Minibinder variants against a ROK family protein

The target was a ROK family protein from the Parcubacteria group.

Target sequence: MYIVTDIGGTNMRVACYSADALGEIKKVPTPKDPSGGIATFTAVARECAGGEKITAVAGCVAGAVSDEGVISDARNLRAWEGMNIVKELSEALGAPVQMRNDAALAGLGEFSAGAGRGAAALAYITVSTGVGGGLIVGGKIAEAGGIASIKVNGEDLEDLVSGTAVTRKFGIHPKDLESLEERNVLADTLAQGLRVVVEQWSPDTIVLGGSMIVGVNPIPIPRVQESLSKLLPNPPTIKMAELGDNGGLWGAIALLRQK

Starting binder sequence: NLKLDYILDYFDTLVRLLKRYLEEIDDDDELEEKYEMAKRKARAALEQYLKMIGIKPGDDDYSDAIDHVDDLFAKLGEDVFESR

Here is the predicted structure of the unmutated complex.
Amino acid sequence: MYIVTDIGGTNMRVACYSADALGEIKKVPTPKDPSGGIATFTAVARECAGGEKITAVAGCVAGAVSDEGVISDARNLRAWEGMNIVKELSEALGAPVQMRNDAALAGLGEFSAGAGRGAAALAYITVSTGVGGGLIVGGKIAEAGGIASIKVNGEDLEDLVSGTAVTRKFGIHPKDLESLEERNVLADTLAQGLRVVVEQWSPDTIVLGGSMIVGVNPIPIPRVQESLSKLLPNPPTIKMAELGDNGGLWGAIALLRQK
Amino acid sequence: NLKLDYILDYFDTLVRLLKRYLEEIDDDDELEEKYEMAKRKARAALEQYLKMIGIKPGDDDYSDAIDHVDDLFAKLGEDVFESR
């Protein structure tokens, strides 16, 4: 029996995957302390398994994950930084573990089961409290650190279009940014960042997700596409992410299906 | 070039995701408020995008696009209010 998980800063989502079927997704608060986090995950994973042997785990966490499994840059899980989550989960469950960054794994999910189906090279960008992303080439997560660090007019894209950026500039929650004119400014800025993505990585498809894209008062994708078309002669089609909160779980399934 | 089919596909996807959001709202007054706000904003955005690609009020494509999005929201309302 396989376990798939998405460990966010606020909630962790855990499910079994067996016989090509995803079981019930259990959603619990993410403990702030790493020891509590491992204990909570282990308990929920065993509950999902119902006494059956857990043979592998795949998932994502809200932070960067090294090849060895060490968490870094986890702004919403600060206490988890420095932990080797792969080692801790594999020892706790007695099974092999694969863990990736949440945005990159959600991108793999969209590639395999969502809006990115049929792409050869997919750039996935999520815009929420921050900006994250991944490049998926041939069904594998490529190195993607540069996508989130794109500069527009000398500033990080994240500092211009994220929910945090909106709150800093306007003094309001992003959900309350009702002005379509201001949301179009965000779309035009995002398109300038996406031009850099296209120039560096040559994706054939771009998928956008996150609360700034699919939430209340979103950055309008048709405006992003129009603006990008003015910057590039043959831009990739920009699509909205389809998997919602489940993107990381579908990305984990894709990892388990690969050898 | 932005095309009408692309704009309509965008609204199809947006309404599908909005359904998931609205289904999680327990309070009936809040649900109705969020639904009506989303509907008004979708209409305003659609009209802006039609203008961007040169589709004007009075064109067949204009009324067809309005009807398409109105139908999406009518179905959304059936799904989220009748399950209560």

All structures were computed models of target and binder, and all binding outcomes were predictions rather than measurements.

1. The first variant combined the binder mutations Y6I and A45V. Y6 lay against target P222 and Q225 and hydrogen-bonded to Q225 and the I238 backbone, while A45 grazed target L180. Predicted affinity fell far below that of the starting design. No reliable pose emerged. Isoleucine cannot make tyrosine's side-chain hydrogen bonds, a plausible cause, although the mutations were not separated.

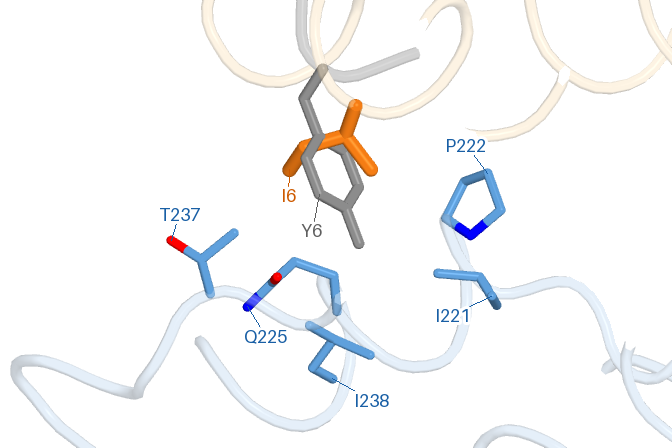
Y6I near target P222, Q225 and I238, with the old side chain gray, the new one orange and target residues blue. Throughout, dashed lines are the polar contacts of just the one model drawn; the text follows the consensus of the predictions, so the two can differ.

2. Y49R replaced a helix 2 tyrosine that rested on target P220 and P222. The outcome was a large predicted loss of binding against the starting design. The binder could not be placed with confidence. Proline rings stack well with aromatic faces, and a flexible, charged arginine was probably a poor substitute.

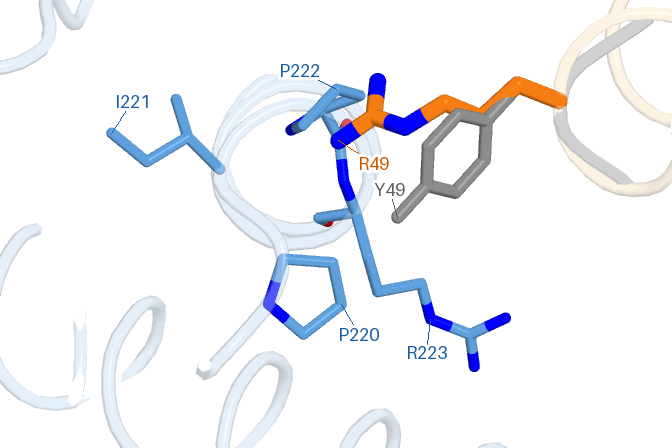
Y49R laid onto the earlier design's pose, near target P220 and P222.

3. K34D reversed the charge of a helix 2 residue with no stable target contact. Under this variant, interaction was predicted to be strongly favored over the starting design. D34 formed a salt bridge with target K175 and touched target V216. Binder E30 also paired with K175 and binder M37 reached target E178, though Y6 slipped off target P222. Exchanging likely repulsion for attraction probably explained the gain. K34D was carried forward.

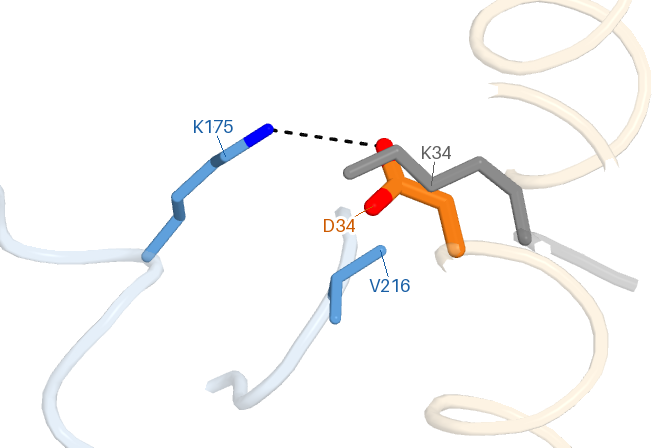
K34D beside target K175 and V216.

4. L14F and D34R changed a helix 1 leucine touching target P218 and M240 and the aspartate paired with target K175. The modelled interaction lost strength against the best design so far. F14 kept the leucine's partners, but R34 put positive charge beside K175, and binder L18 left target G215. Repulsion in place of the salt bridge seemed the likelier cause.

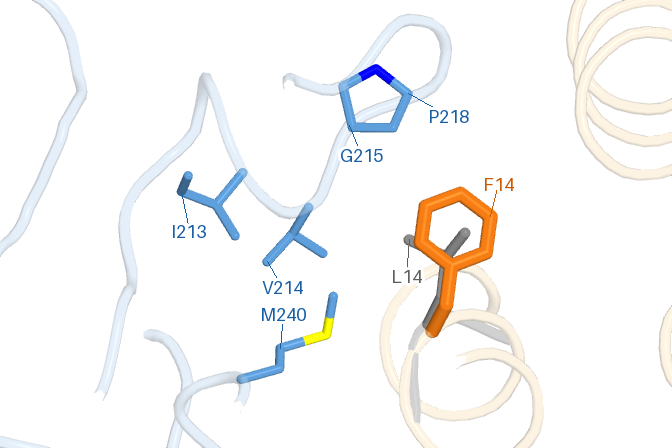
L14F near target V214, P218 and M240.

5. K41A and Q48D both fell in helix 2. K41 had touched target E178 and hydrogen-bonded to its backbone, while Q48 touched target L180 and hydrogen-bonded to target N184. Predicted affinity improved greatly over the best design so far. A41 only brushed target R183, V216 and N217, D48 kept the glutamine's contacts, and Y6 regained target P222. These contacts did not readily explain the gain, although a more negative helix may have suited target R183 and R223. Both mutations were carried forward with K34D.

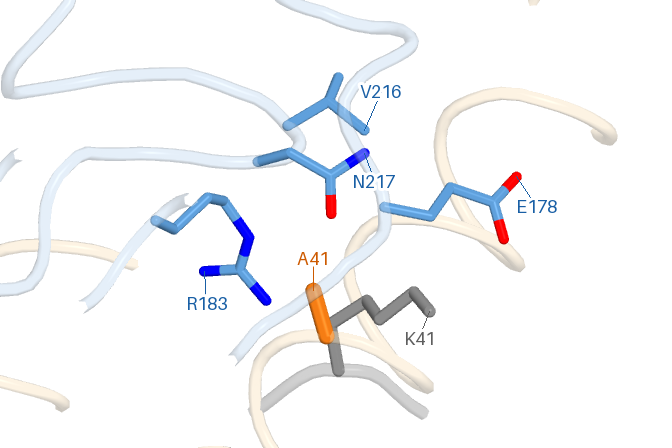
K41A among target E178, R183, V216 and N217.

6. L14W enlarged a side chain that sat against target V214, P218 and M240. The computed outcome was no real change in binding. W14 held those contacts and hydrogen-bonded to the backbone of target G215, while binder L18 lost its contact with G215. The two effects may have cancelled, and L14 was kept.

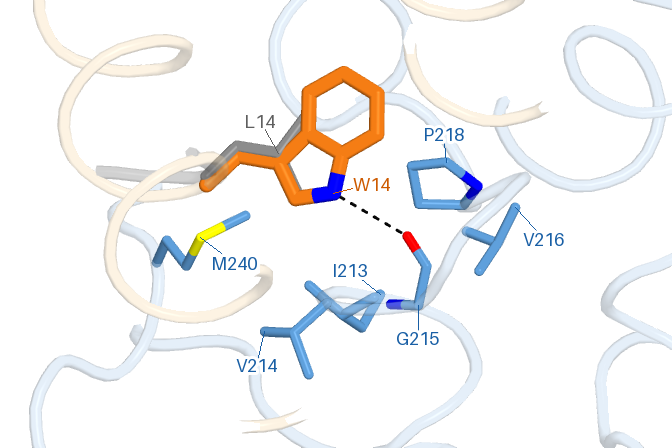
L14W near target V214, G215, P218 and M240.

7. Y21E and Y49R put charges in place of two tyrosines, the first lying on target V216 and the second on target P220 and P222. Under this variant, interaction was predicted to be strongly disfavored. No dependable pose was found. Y49R alone had done the same, so the cost of Y21E remained unknown.

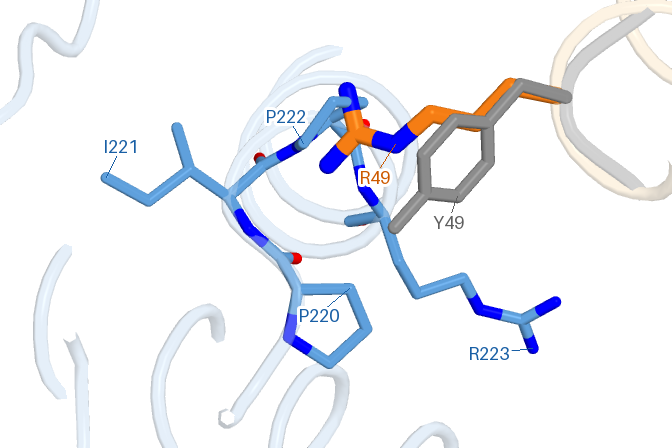
Y49R overlaid on the earlier design's pose, beside target P220, P222 and R223.

8. Y6H was paired with A38W. Y6 contacted target P222, Q225 and I238, and A38 touched target V216. The modelled interaction was far weaker than in the best design so far. H6 had no lasting contact, W38 lay on target G215 and V216, and the binder shifted. Binder Y10, T13 and R20 found new partners, but Y10 left target P222 and L14 left target V214 and P218. Either the lost tyrosine or the bulky tryptophan could have displaced it.

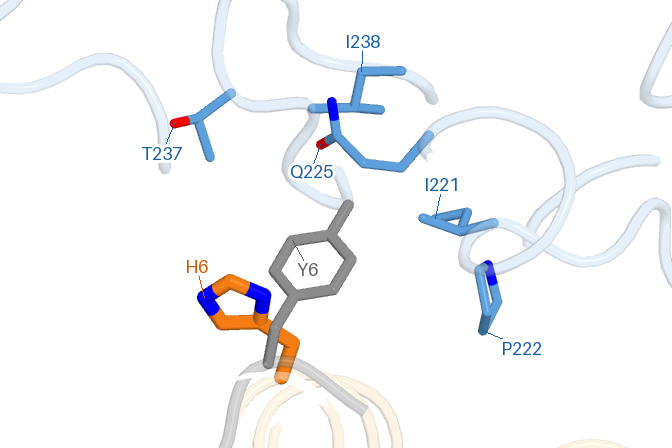
Y6H near target P222, Q225 and I238.

9. Y10I removed a helix 1 ring that contacted target I221, P222 and M240. Predicted affinity dropped sharply versus the best design so far. I10 kept I221 and P222 but missed M240, and binder Y6, L18 and A38 also lost contacts. The shorter, branched side chain apparently could not span this hydrophobic patch.

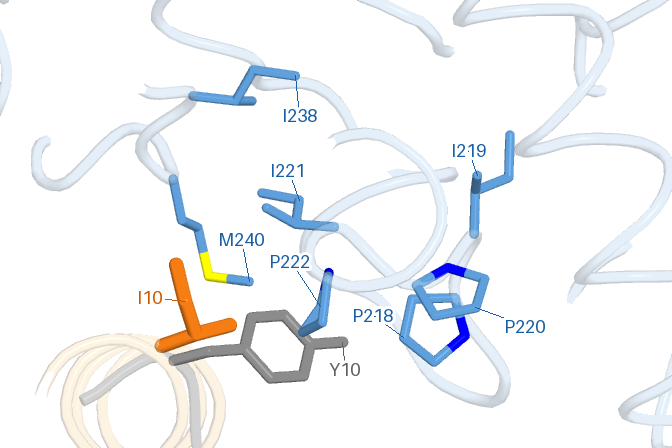
Y10I among target I221, P222 and M240.

10. Y6Q and M37Q changed the tyrosine hydrogen-bonded to target Q225 and I238 and a methionine resting on target E178 and V216. The outcome was a predicted loss of binding. Q6 made no persistent contact, Q37 kept only V216, and binder R40 lost its salt bridge to E178. Glutamine, like isoleucine and histidine, probably lacked tyrosine's reach, though M37Q may have contributed.

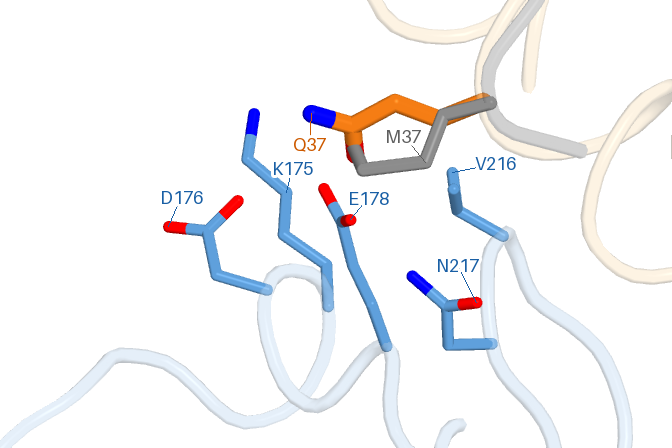
M37Q near target E178 and V216.

11. L18R and D48E altered a leucine touching target G215 and the aspartate contacting target L180 and N184. Under this variant, interaction was predicted to be disfavored. R18 hydrogen-bonded to the target backbone at V214 and G215, and E48 added a salt bridge with target R223. However, binder Y6, L14 and L17 lost contact with target P222, P218 and V214, respectively. The new polar bonds seemingly did not repay the lost packing.

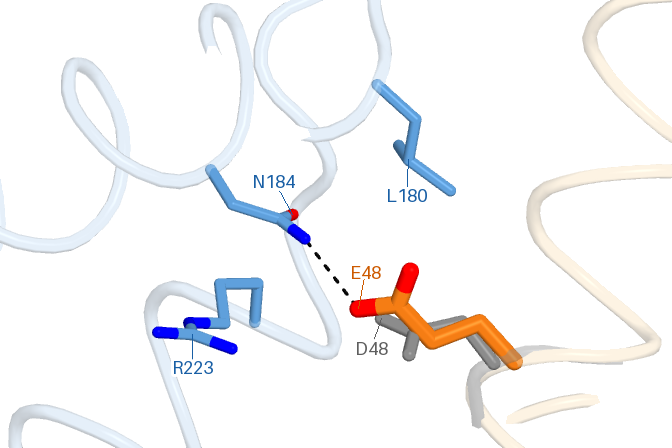
D48E beside target L180, N184 and R223.

12. M37K placed a positive charge where methionine touched target E178 and V216. The modelled interaction roughly kept the strength of the best design so far. K37 stayed on V216 and traded E178 for a salt bridge with target D176, while binder E24 approached the like-charged target D245. Gains and costs may have balanced, and M37 stayed.

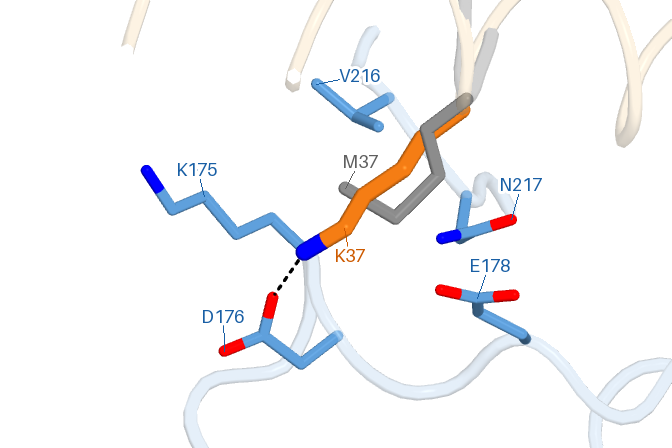
M37K near target D176, E178 and V216.

13. R20S shortened a helix 1 residue with no consistent target contact. Predicted affinity was essentially retained. S20 also stayed clear of the target, and binder R16 gained a hydrogen bond to the backbone of target E242. The position appeared peripheral, and the mutation was not kept.

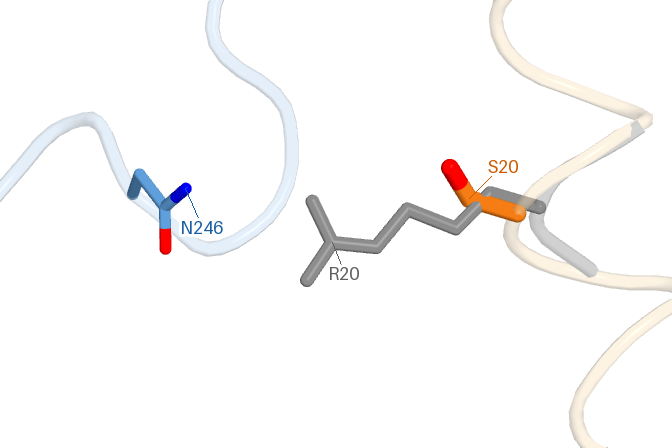
R20S with target N246.

14. T13S removed a methyl group from a residue lying against target M240. The outcome was no real change in predicted binding. S13 still touched M240, suggesting that the methyl mattered little. T13 was retained.

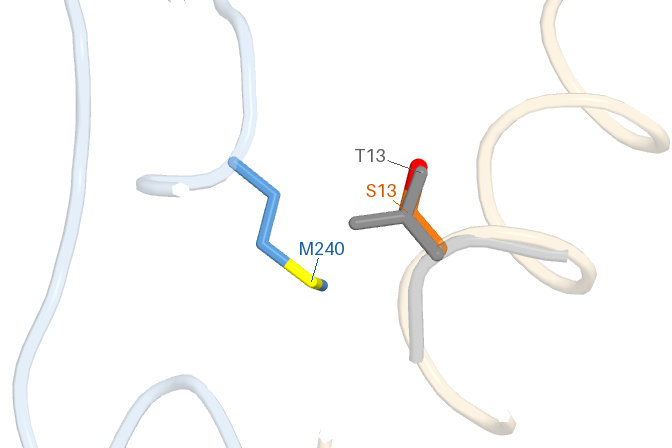
T13S beside target M240.

15. A45Y put a large ring where alanine only skimmed target L180. Under this variant, interaction was predicted to be about unaffected. Y45 settled against target L180 and P220, so there seemed to be room, but the contacts did not explain the lack of benefit. The mutation was not adopted.

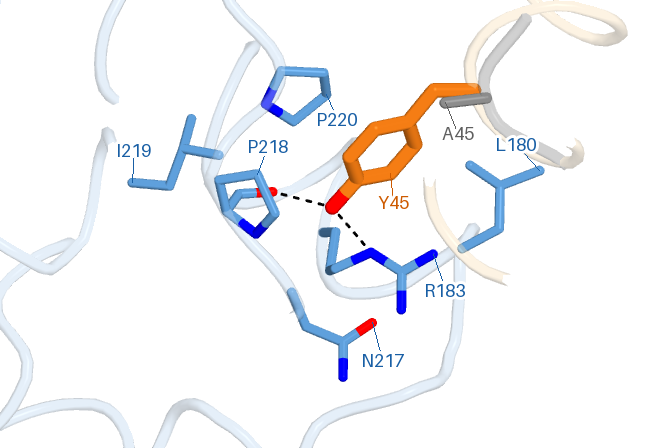
A45Y near target L180 and P220.

The best design overall was variant 5, carrying K34D, K41A and Q48D, with far better predicted binding than the start.

Final binder sequence: NLKLDYILDYFDTLVRLLKRYLEEIDDDDELEEDYEMAKRAARAALEDYLKMIGIKPGDDDYSDAIDHVDDLFAKLGEDVFESR

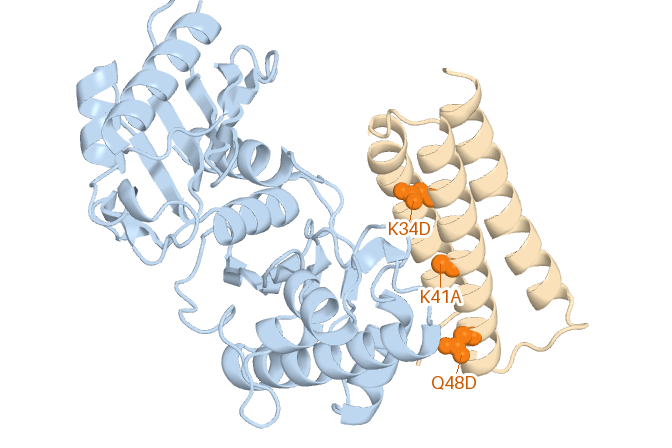
The final complex, with the target pale blue, the binder pale orange and side chains that differ from the start as orange spheres.

The predictions favor a binder that covers the target's hydrophobic surface from V214 to P222, together with M240. Tyrosine is preferred at binder position 10, spanning target I221, P222 and M240, and at 49, against target P220 and P222. It also appears preferred at 6, where it hydrogen-bonds to target Q225 and I238, although that position was never mutated alone. Binder L14, L17, L18 and Y21 extend the nonpolar face.

On helix 2, the predictions favor an acidic residue at 34, facing target K175, and the combination of a small alanine at 41 with aspartate at 48. Binder positions 13, 14, 20, 37 and 45 each tolerated a single substitution without gain. The models argue against positive charge at 34, against replacing the tyrosines at 6, 10 and 49, and against adding polar bonds at the expense of hydrophobic packing.